The binder covers a largely helical surface of an MGMT family protein from Pseudomonadaceae. One target helix runs through the site, exposing leucine, phenylalanine and alanine side chains among polar neighbors, with further helices and loops on either side.

Target sequence: MKDPNKAVVFRSPPGLTGHAPQKEAFFLVLASIPAGRVSSYGKIAELAGMGKGARLVGRWLGQLPDDTQLPWHRVLNSQGKLSLPADSPSGAKQRARLLAEGVLVRDGRVNLGQYAWP

Starting design, a 70-residue minibinder: REELIRKIVELARERPSLRAGFRIYMRAMGPARLTIAEFLRRMPDSSLEWIYRFQSGPESERLARRFANQ

Here is the predicted structure of the unmutated complex.
Amino acid sequence: MKDPNKAVVFRSPPGLTGHAPQKEAFFLVLASIPAGRVSSYGKIAELAGMGKGARLVGRWLGQLPDDTQLPWHRVLNSQGKLSLPADSPSGAKQRARLLAEGVLVRDGRVNLGQYAWP
Amino acid sequence: REELIRKIVELARERPSLRAGFRIYMRAMGPARLTIAEFLRRMPDSSLEWIYRFQSGPESERLARRFANQ
Repeated sequence: MKDPNKAVVFRSPPGLTGHAPQKEAFFLVLASIPAGRVSSYGKIAELAGMGKGARLVGRWLGQLPDDTQLPWHRVLNSQGKLSLPADSPSGAKQRARLLAEGVLVRDGRVNLGQYAWP
Repeated sequence: REELIRKIVELARERPSLRAGFRIYMRAMGPARLTIAEFLRRMPDSSLEWIYRFQSGPESERLARRFANQ
């Protein structure tokens, strides 16, 4: 038993259920990506304590409200590819926001060597 | 900017899940043992603004409830 008033000790529920602390970490990680930089689903999962949970990150990104102020547009796959279809409204918005922030997007890809965060 | 940091720390005092989320994120960022305030002082102003705006607004609470069962 740990005293909750001492140094915080992370406790996971049994199994993979009860992801509330990882969800909060996910929001903090996502909010931390600077304008003009990008990250990947896998890196966000790593920073949020989800291990190899890149697919879960993608799922959580898809559950964000349409009017979210979190910078979902800064998240790409590990190859630097925008996963949303370019001809979809969300894909067009993602590309436009990245370009407005000075991130070059060519053929649906971003140069991670130049733009990756952290 | 110190006011933003103070406000974020106050939110974390009221929200155990937010404190736990910070501990996960801070541990992943490196081995340094930092308080939440010290960690926030290392962040760019734009990140602090995003964190506070998100955490103090209704979106954070709506998403927390939406995600509670997942």

All structures and binding effects described here are predicted by computation, and none is measured. Each step makes substitutions in the binder and compares the result with the parent, the best design up to that point.

## Step 1: Position 21

Gly21 to Glu gives a far poorer predicted binder, and the parent stays. The glycine, in the binder's second helix, lies close to target Pro21, Glu24, Ala25 and Leu28. The variant has no reliable pose, but glutamate plausibly crowds this spot and brings a like charge near Glu24.

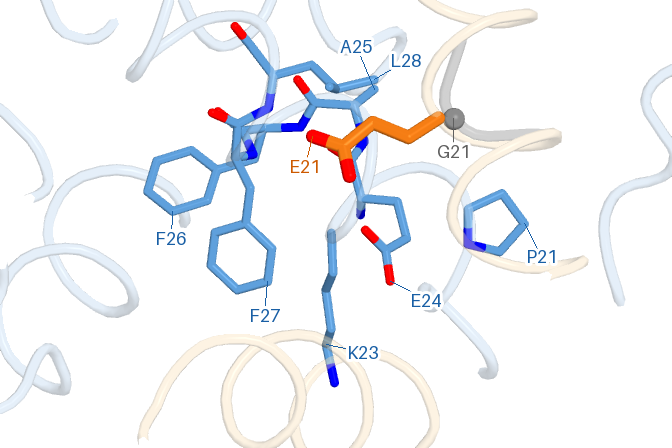
Gly21 to Glu, overlaid on the parent's pose near target Pro21, Glu24, Ala25 and Leu28, with the old residue gray, the new orange and the target blue. Throughout, dashed lines are the polar contacts of just the one model drawn; the discussion ignores those that don't recur across predictions.

## Step 2: Position 18

Leu18 to Met ranks lower and is dropped. Leucine rests against target Leu28, whereas methionine only grazes it and Glu24. The more flexible side chain may settle less well at this edge of the interface.

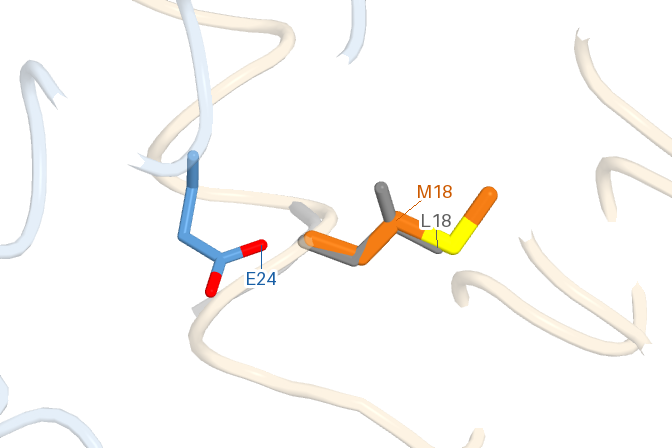
Leu18 to Met beside target Glu24, with the old binder overlaid on the new pose.

## Step 3: Position 54

Phe54 to Ile is strongly disfavored by the calculation and is discarded. From the binder's fourth helix, the ring packs against target Phe27 and Leu70. In the variant the pose shifts, and isoleucine meets target Ala48 and Gly49 instead. A shorter, branched side chain probably cannot replace the ring's broad hydrophobic contact.

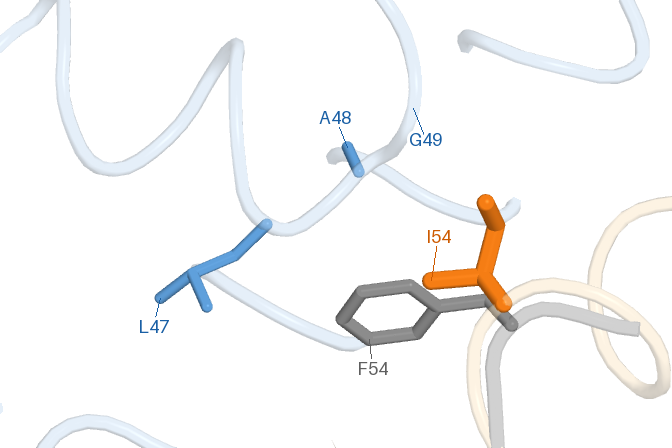
Phe54 to Ile near target Leu47, Ala48 and Gly49, with the old binder overlaid on the new pose.

## Step 4: Positions 17 and 18

Ser17 to Ala with Leu18 to Phe is computed to be favorable, and both are kept. Serine only brushes target Glu24, while alanine packs against target Ala20. Phenylalanine touches target Leu28 more lightly than leucine does. Elsewhere, binder Met29 reaches target Trp117 and binder Gln55 hydrogen-bonds to target Glu24, though some contacts with target Gln22 and Ser32 disappear. Alanine's preference for helices may help, but the two effects cannot be separated.

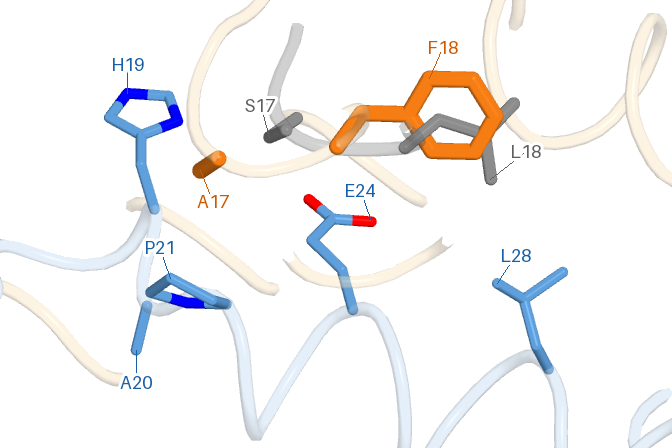
Ser17 to Ala and Leu18 to Phe near target Ala20, Glu24 and Leu28.

## Step 5: Position 50

Trp50 to Gly ranks higher and becomes the parent. Tryptophan packs against target Ala31 and Leu70, while glycine scarcely reaches Ala31. Binder Tyr25 gains packing with target Ser32 and Leu47, and binder Ala17 with target Glu24, as the new Met29 and Gln55 contacts from step 4 lapse. Removing the bulky ring may let the neighboring helix seat better.

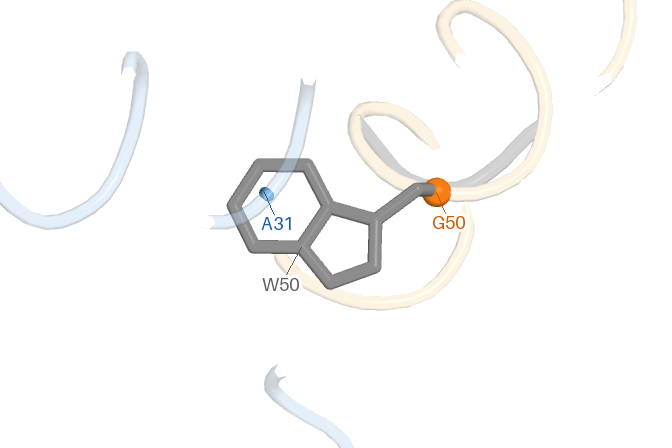
Trp50 to Gly beside target Ala31, with the old binder overlaid on the new pose.

## Step 6: Positions 29, 47 and 67

Met29 to Val, Ser47 to Gln and Phe67 to Gln together rank much lower, so none is kept. Valine retains target Leu47 but loses Pro118, and Gln47 lacks serine's hydrogen bond to the backbone of target Ser32. Phe67, in the binder's fifth helix, lies against target Lys23, Phe27, Trp60 and Gln63, whereas glutamine touches only Lys23. Losing that aromatic contact is a plausible cost, though all three substitutions may contribute.

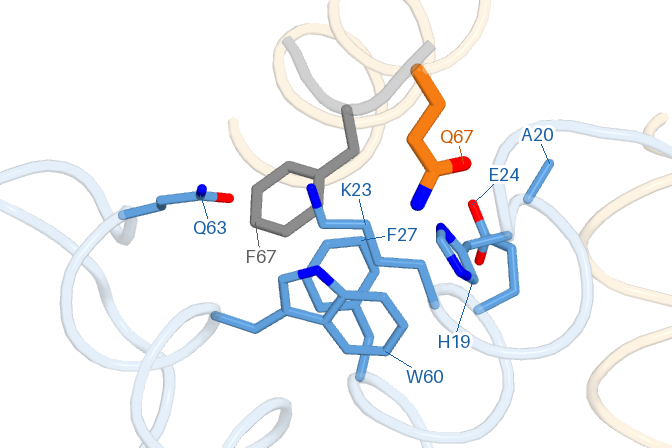
Phe67 to Gln among target Lys23, Phe27, Trp60 and Gln63.

## Step 7: Positions 25 and 67

Tyr25 to Gln with Phe67 to Ile is computed to be highly unfavorable, and the parent stands. Tyrosine spans target Leu28, Val29, Ser32 and Leu47 and hydrogen-bonds to Ser32. Glutamine keeps only the first two. Ile67 retains packing with target Lys23 and Phe27 but loses Trp60, Gln63 and the backbone hydrogen bond to Lys23. Hydrophobicity alone may be insufficient at 67, although neither substitution is isolated.

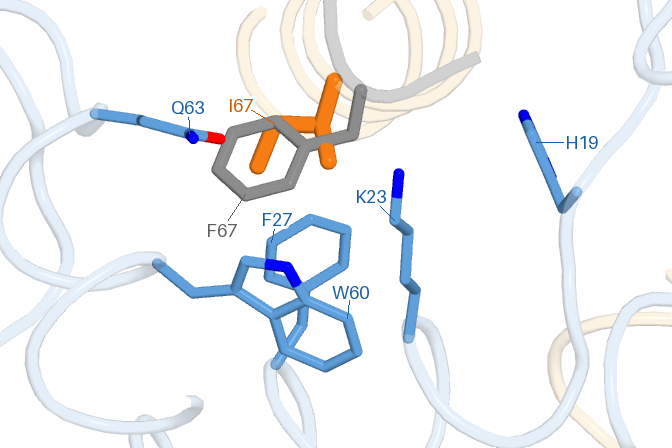
Phe67 to Ile near target Lys23, Phe27, Trp60 and Gln63.

## Step 8: Positions 18, 21 and 31

Phe18 to Leu, Gly21 to Ala and Pro31 to Ala yield a better predicted binder, and all are carried forward. Leu18 only skims target Leu28, and loop position 31 has no lasting target contact before or after. Ala21 turns glycine's glancing approach into packing against target Glu24, Ala25 and Leu28. A methyl group seems to fit where glutamate does not, though the gain belongs to the three substitutions jointly.

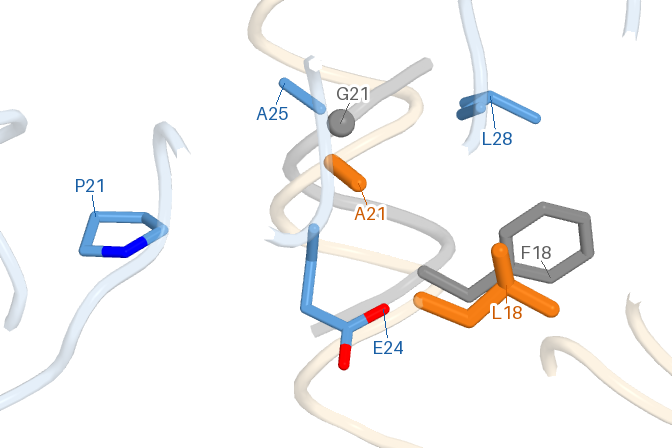
Gly21 to Ala and Phe18 to Leu near target Glu24, Ala25 and Leu28.

## Step 9: Positions 24, 25 and 51

The calculation strongly disfavors Ile24 to Met, Tyr25 to Arg and Ile51 to Leu in combination, and they are dropped. Met24 exchanges target Ala48 for Gln22. Arg25 preserves the hydrogen bond to target Ser32 but loses packing there and against Leu47. Leu51 keeps target Leu28 and gives up Ser32. Looser packing at several sites, perhaps with a charge in nonpolar surroundings, could explain the result.

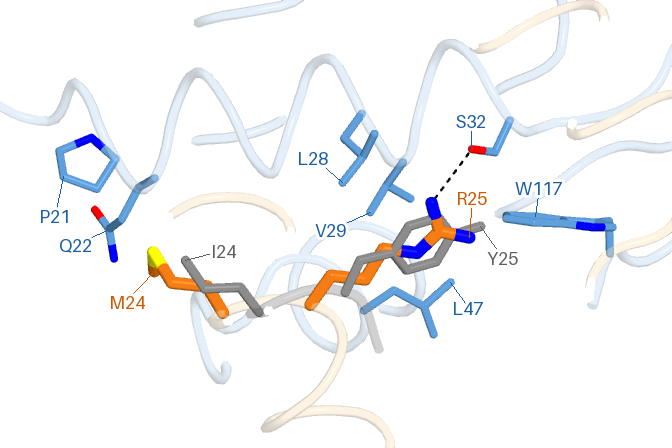
Tyr25 to Arg and Ile24 to Met near target Gln22, Leu28, Val29, Ser32 and Leu47.

## Step 10: Positions 25, 28 and 37

Tyr25 to Leu, Ala28 to Gly and Ala37 to Arg leave the ranking about level, and the parent remains. Leucine covers target Leu28, Val29 and Leu47 without the hydrogen bond to Ser32. Glycine weakens alanine's contact with target Leu47, and position 37 has no steady target contact either way. Nonpolar packing at 25 may be enough here.

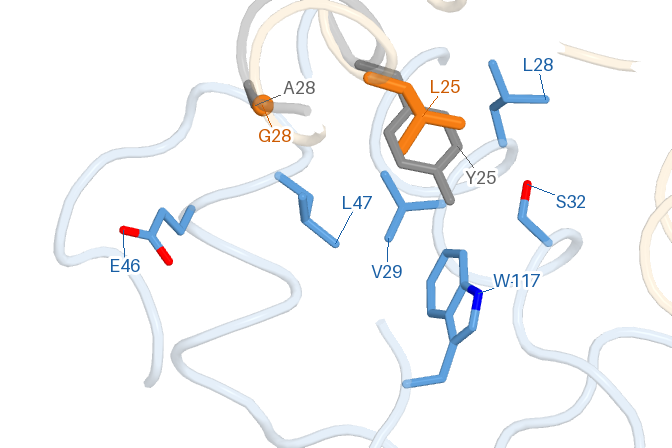
Tyr25 to Leu and Ala28 to Gly near target Leu28, Val29, Ser32 and Leu47.

## Step 11: Positions 25 and 28

Tyr25 to Arg with Ala28 to Gly makes a much poorer predicted binder and is set aside. Arginine again hydrogen-bonds to target Ser32, but now neither position holds target Leu47. Since Gly28 is tolerated in step 10, suspicion falls on arginine, whose charge may suit this hydrophobic patch poorly. The two variants also differ at 37, so the comparison is imperfect.

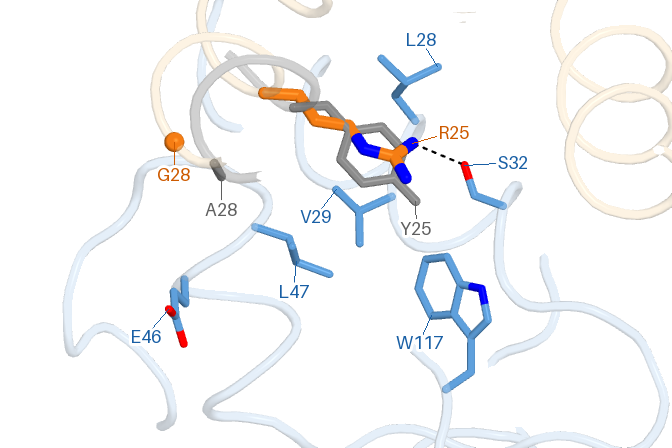
Tyr25 to Arg and Ala28 to Gly near target Leu28, Val29, Ser32 and Leu47.

## Step 12: Positions 22 and 62

Phe22 to Trp with Arg62 to Glu is computed to be roughly neutral and is not adopted. Either ring packs against target Leu28, while Glu62 forfeits arginine's salt bridge to target Asp67. That ion pair may be worth little, as is common where water competes.

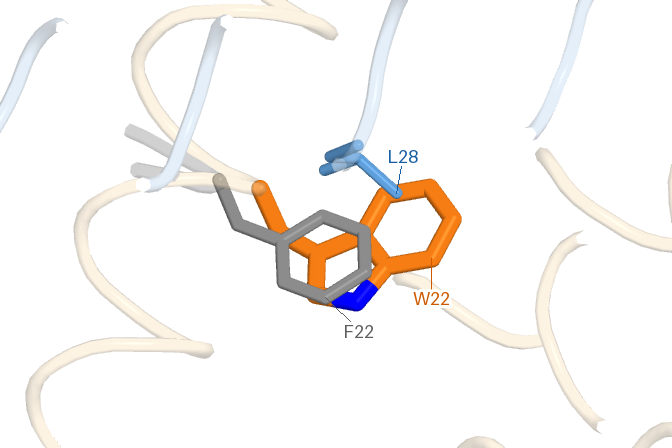
Phe22 to Trp beside target Leu28.

## Step 13: Position 66

Arg66 to Met ranks about the same, leaving the parent in place. Arginine hydrogen-bonds to the backbone of target Gln63 and leans on Pro65, whereas methionine just brushes both. These contacts appear dispensable.

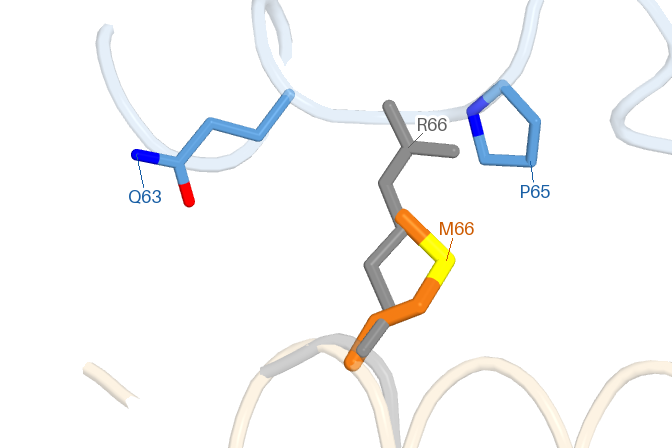
Arg66 to Met near target Gln63 and Pro65.

## Step 14: Positions 43 and 62

The calculation is nearly indifferent to Met43 to Leu with Arg62 to Ile, and neither is kept. In a binder loop, leucine firms up methionine's faint contact with target Trp117. Ile62 loses the salt bridge to target Asp67. The effects could cancel, but step 12 also suggests that the bridge matters little.

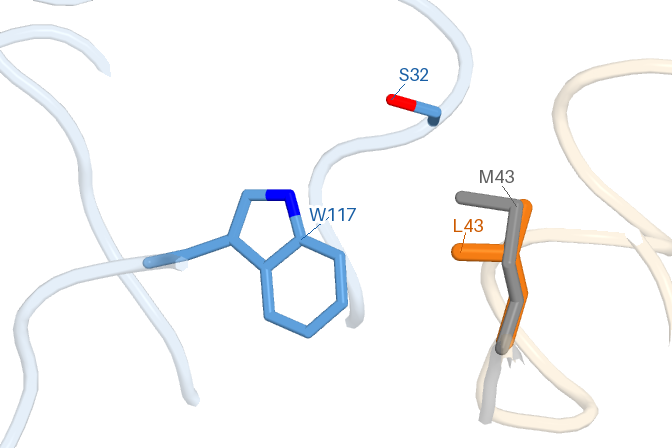
Met43 to Leu near target Ser32 and Trp117.

## Step 15: Positions 23, 25 and 55

Arg23 to Glu, Tyr25 to Gln and Gln55 to Tyr bring no clear change in rank, so the parent stays. Position 23 remains without a steady target contact. Gln25 hydrogen-bonds to target Ser32 but loses packing there and against Leu47. Unlike the glutamine it replaces, Tyr55 engages the target, packing against Leu28 and hydrogen-bonding to its backbone and to Glu24. This may offset the loss at 25. The tolerance of Gln25 here also points toward Ile67 as a cost in step 7.

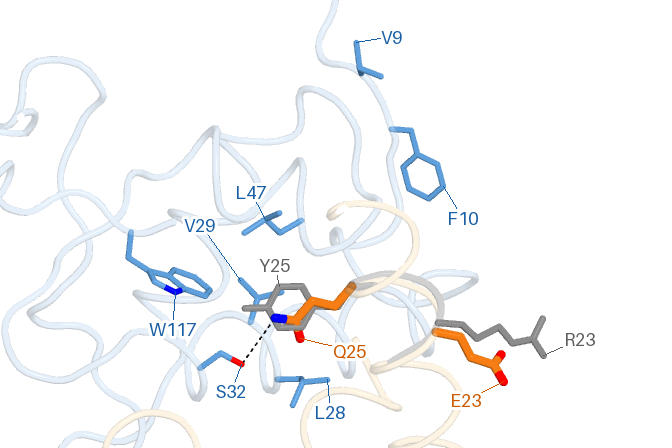
Tyr25 to Gln and Arg23 to Glu, with target Leu28, Val29, Ser32 and Leu47.

## Step 16: Positions 44, 51 and 59

Pro44 to Leu, Ile51 to Gln and Glu59 to Asp rank far lower together and are discarded. In the parent, Pro44 meets target Pro34 and Trp117, Ile51 packs against target Leu28 and Ser32, and Glu59 hydrogen-bonds to target Thr68 and the Gln69 backbone. The variant cannot be placed with confidence. A loosened loop, a polar group at a nonpolar contact and a shortened acid are all possible causes.

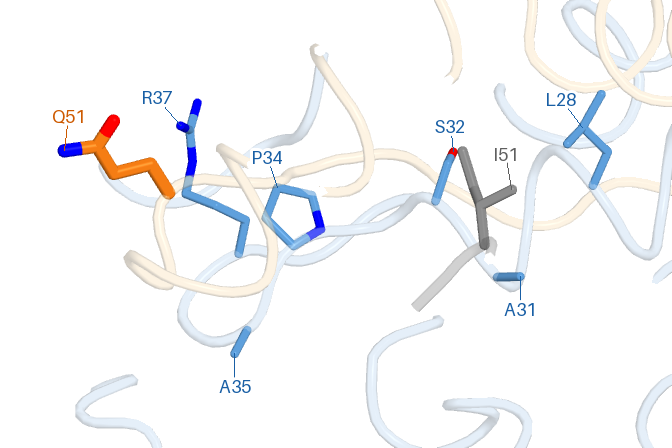
Ile51 to Gln, overlaid on the parent's pose near target Leu28, Ala31 and Ser32.

## Step 17: Position 25

Tyr25 to Leu alone is essentially neutral in the calculation and is not adopted. Leucine keeps target Leu28 and Leu47 while giving up Val29 and Ser32. As in step 10, the ring and its hydrogen bond appear replaceable by aliphatic packing.

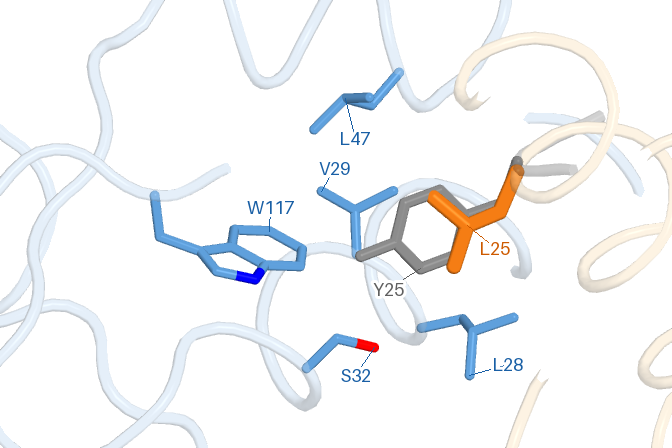
Tyr25 to Leu near target Leu28, Val29, Ser32 and Leu47.

## The resulting design

The best design comes from step 8. It differs from the start by Ser17 to Ala, Gly21 to Ala, Pro31 to Ala and Trp50 to Gly, and is a far better predicted binder with a confidently modelled interface.

Final sequence: REELIRKIVELARERPALRAAFRIYMRAMGAARLTIAEFLRRMPDSSLEGIYRFQSGPESERLARRFANQ

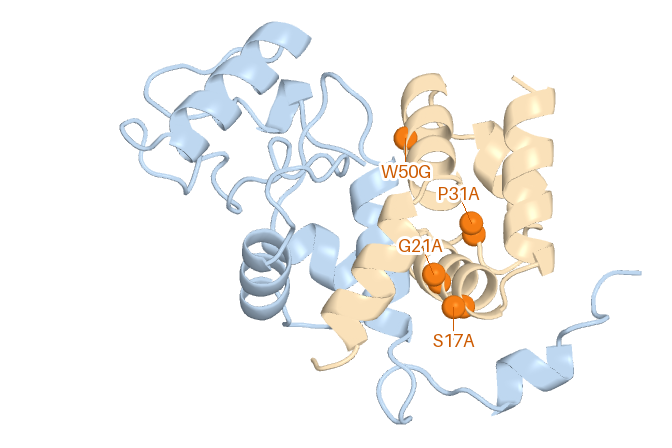
The final complex, with the target pale blue, the binder pale orange and the side chains that differ from the start as orange spheres.

## What the target wants

The predictions favor close nonpolar packing around target Leu28, Phe27 and Leu47. Facing the first of these, they favor a small residue at binder position 21, with alanine in the best design, and strongly disfavor glutamate. Position 25 accepts tyrosine or leucine, and glutamine in one combination, while both arginine variants rank far lower. Methionine is disfavored at 18.

Against target Phe27, the predictions favor phenylalanine at binder position 54 and probably at 67, although 67 changes only alongside other positions. Nearby position 50 does better with glycine than with bulky tryptophan. Binder Ile24, Met29, Pro44, Ser47, Ile51 and Glu59 are prudent to retain, since each changes only within a strongly disfavored combination. The polar contacts of binder Arg62 and Arg66 appear optional. Overall, the calculation favors a snug hydrophobic fit, without added charge at the center or excess bulk beside it.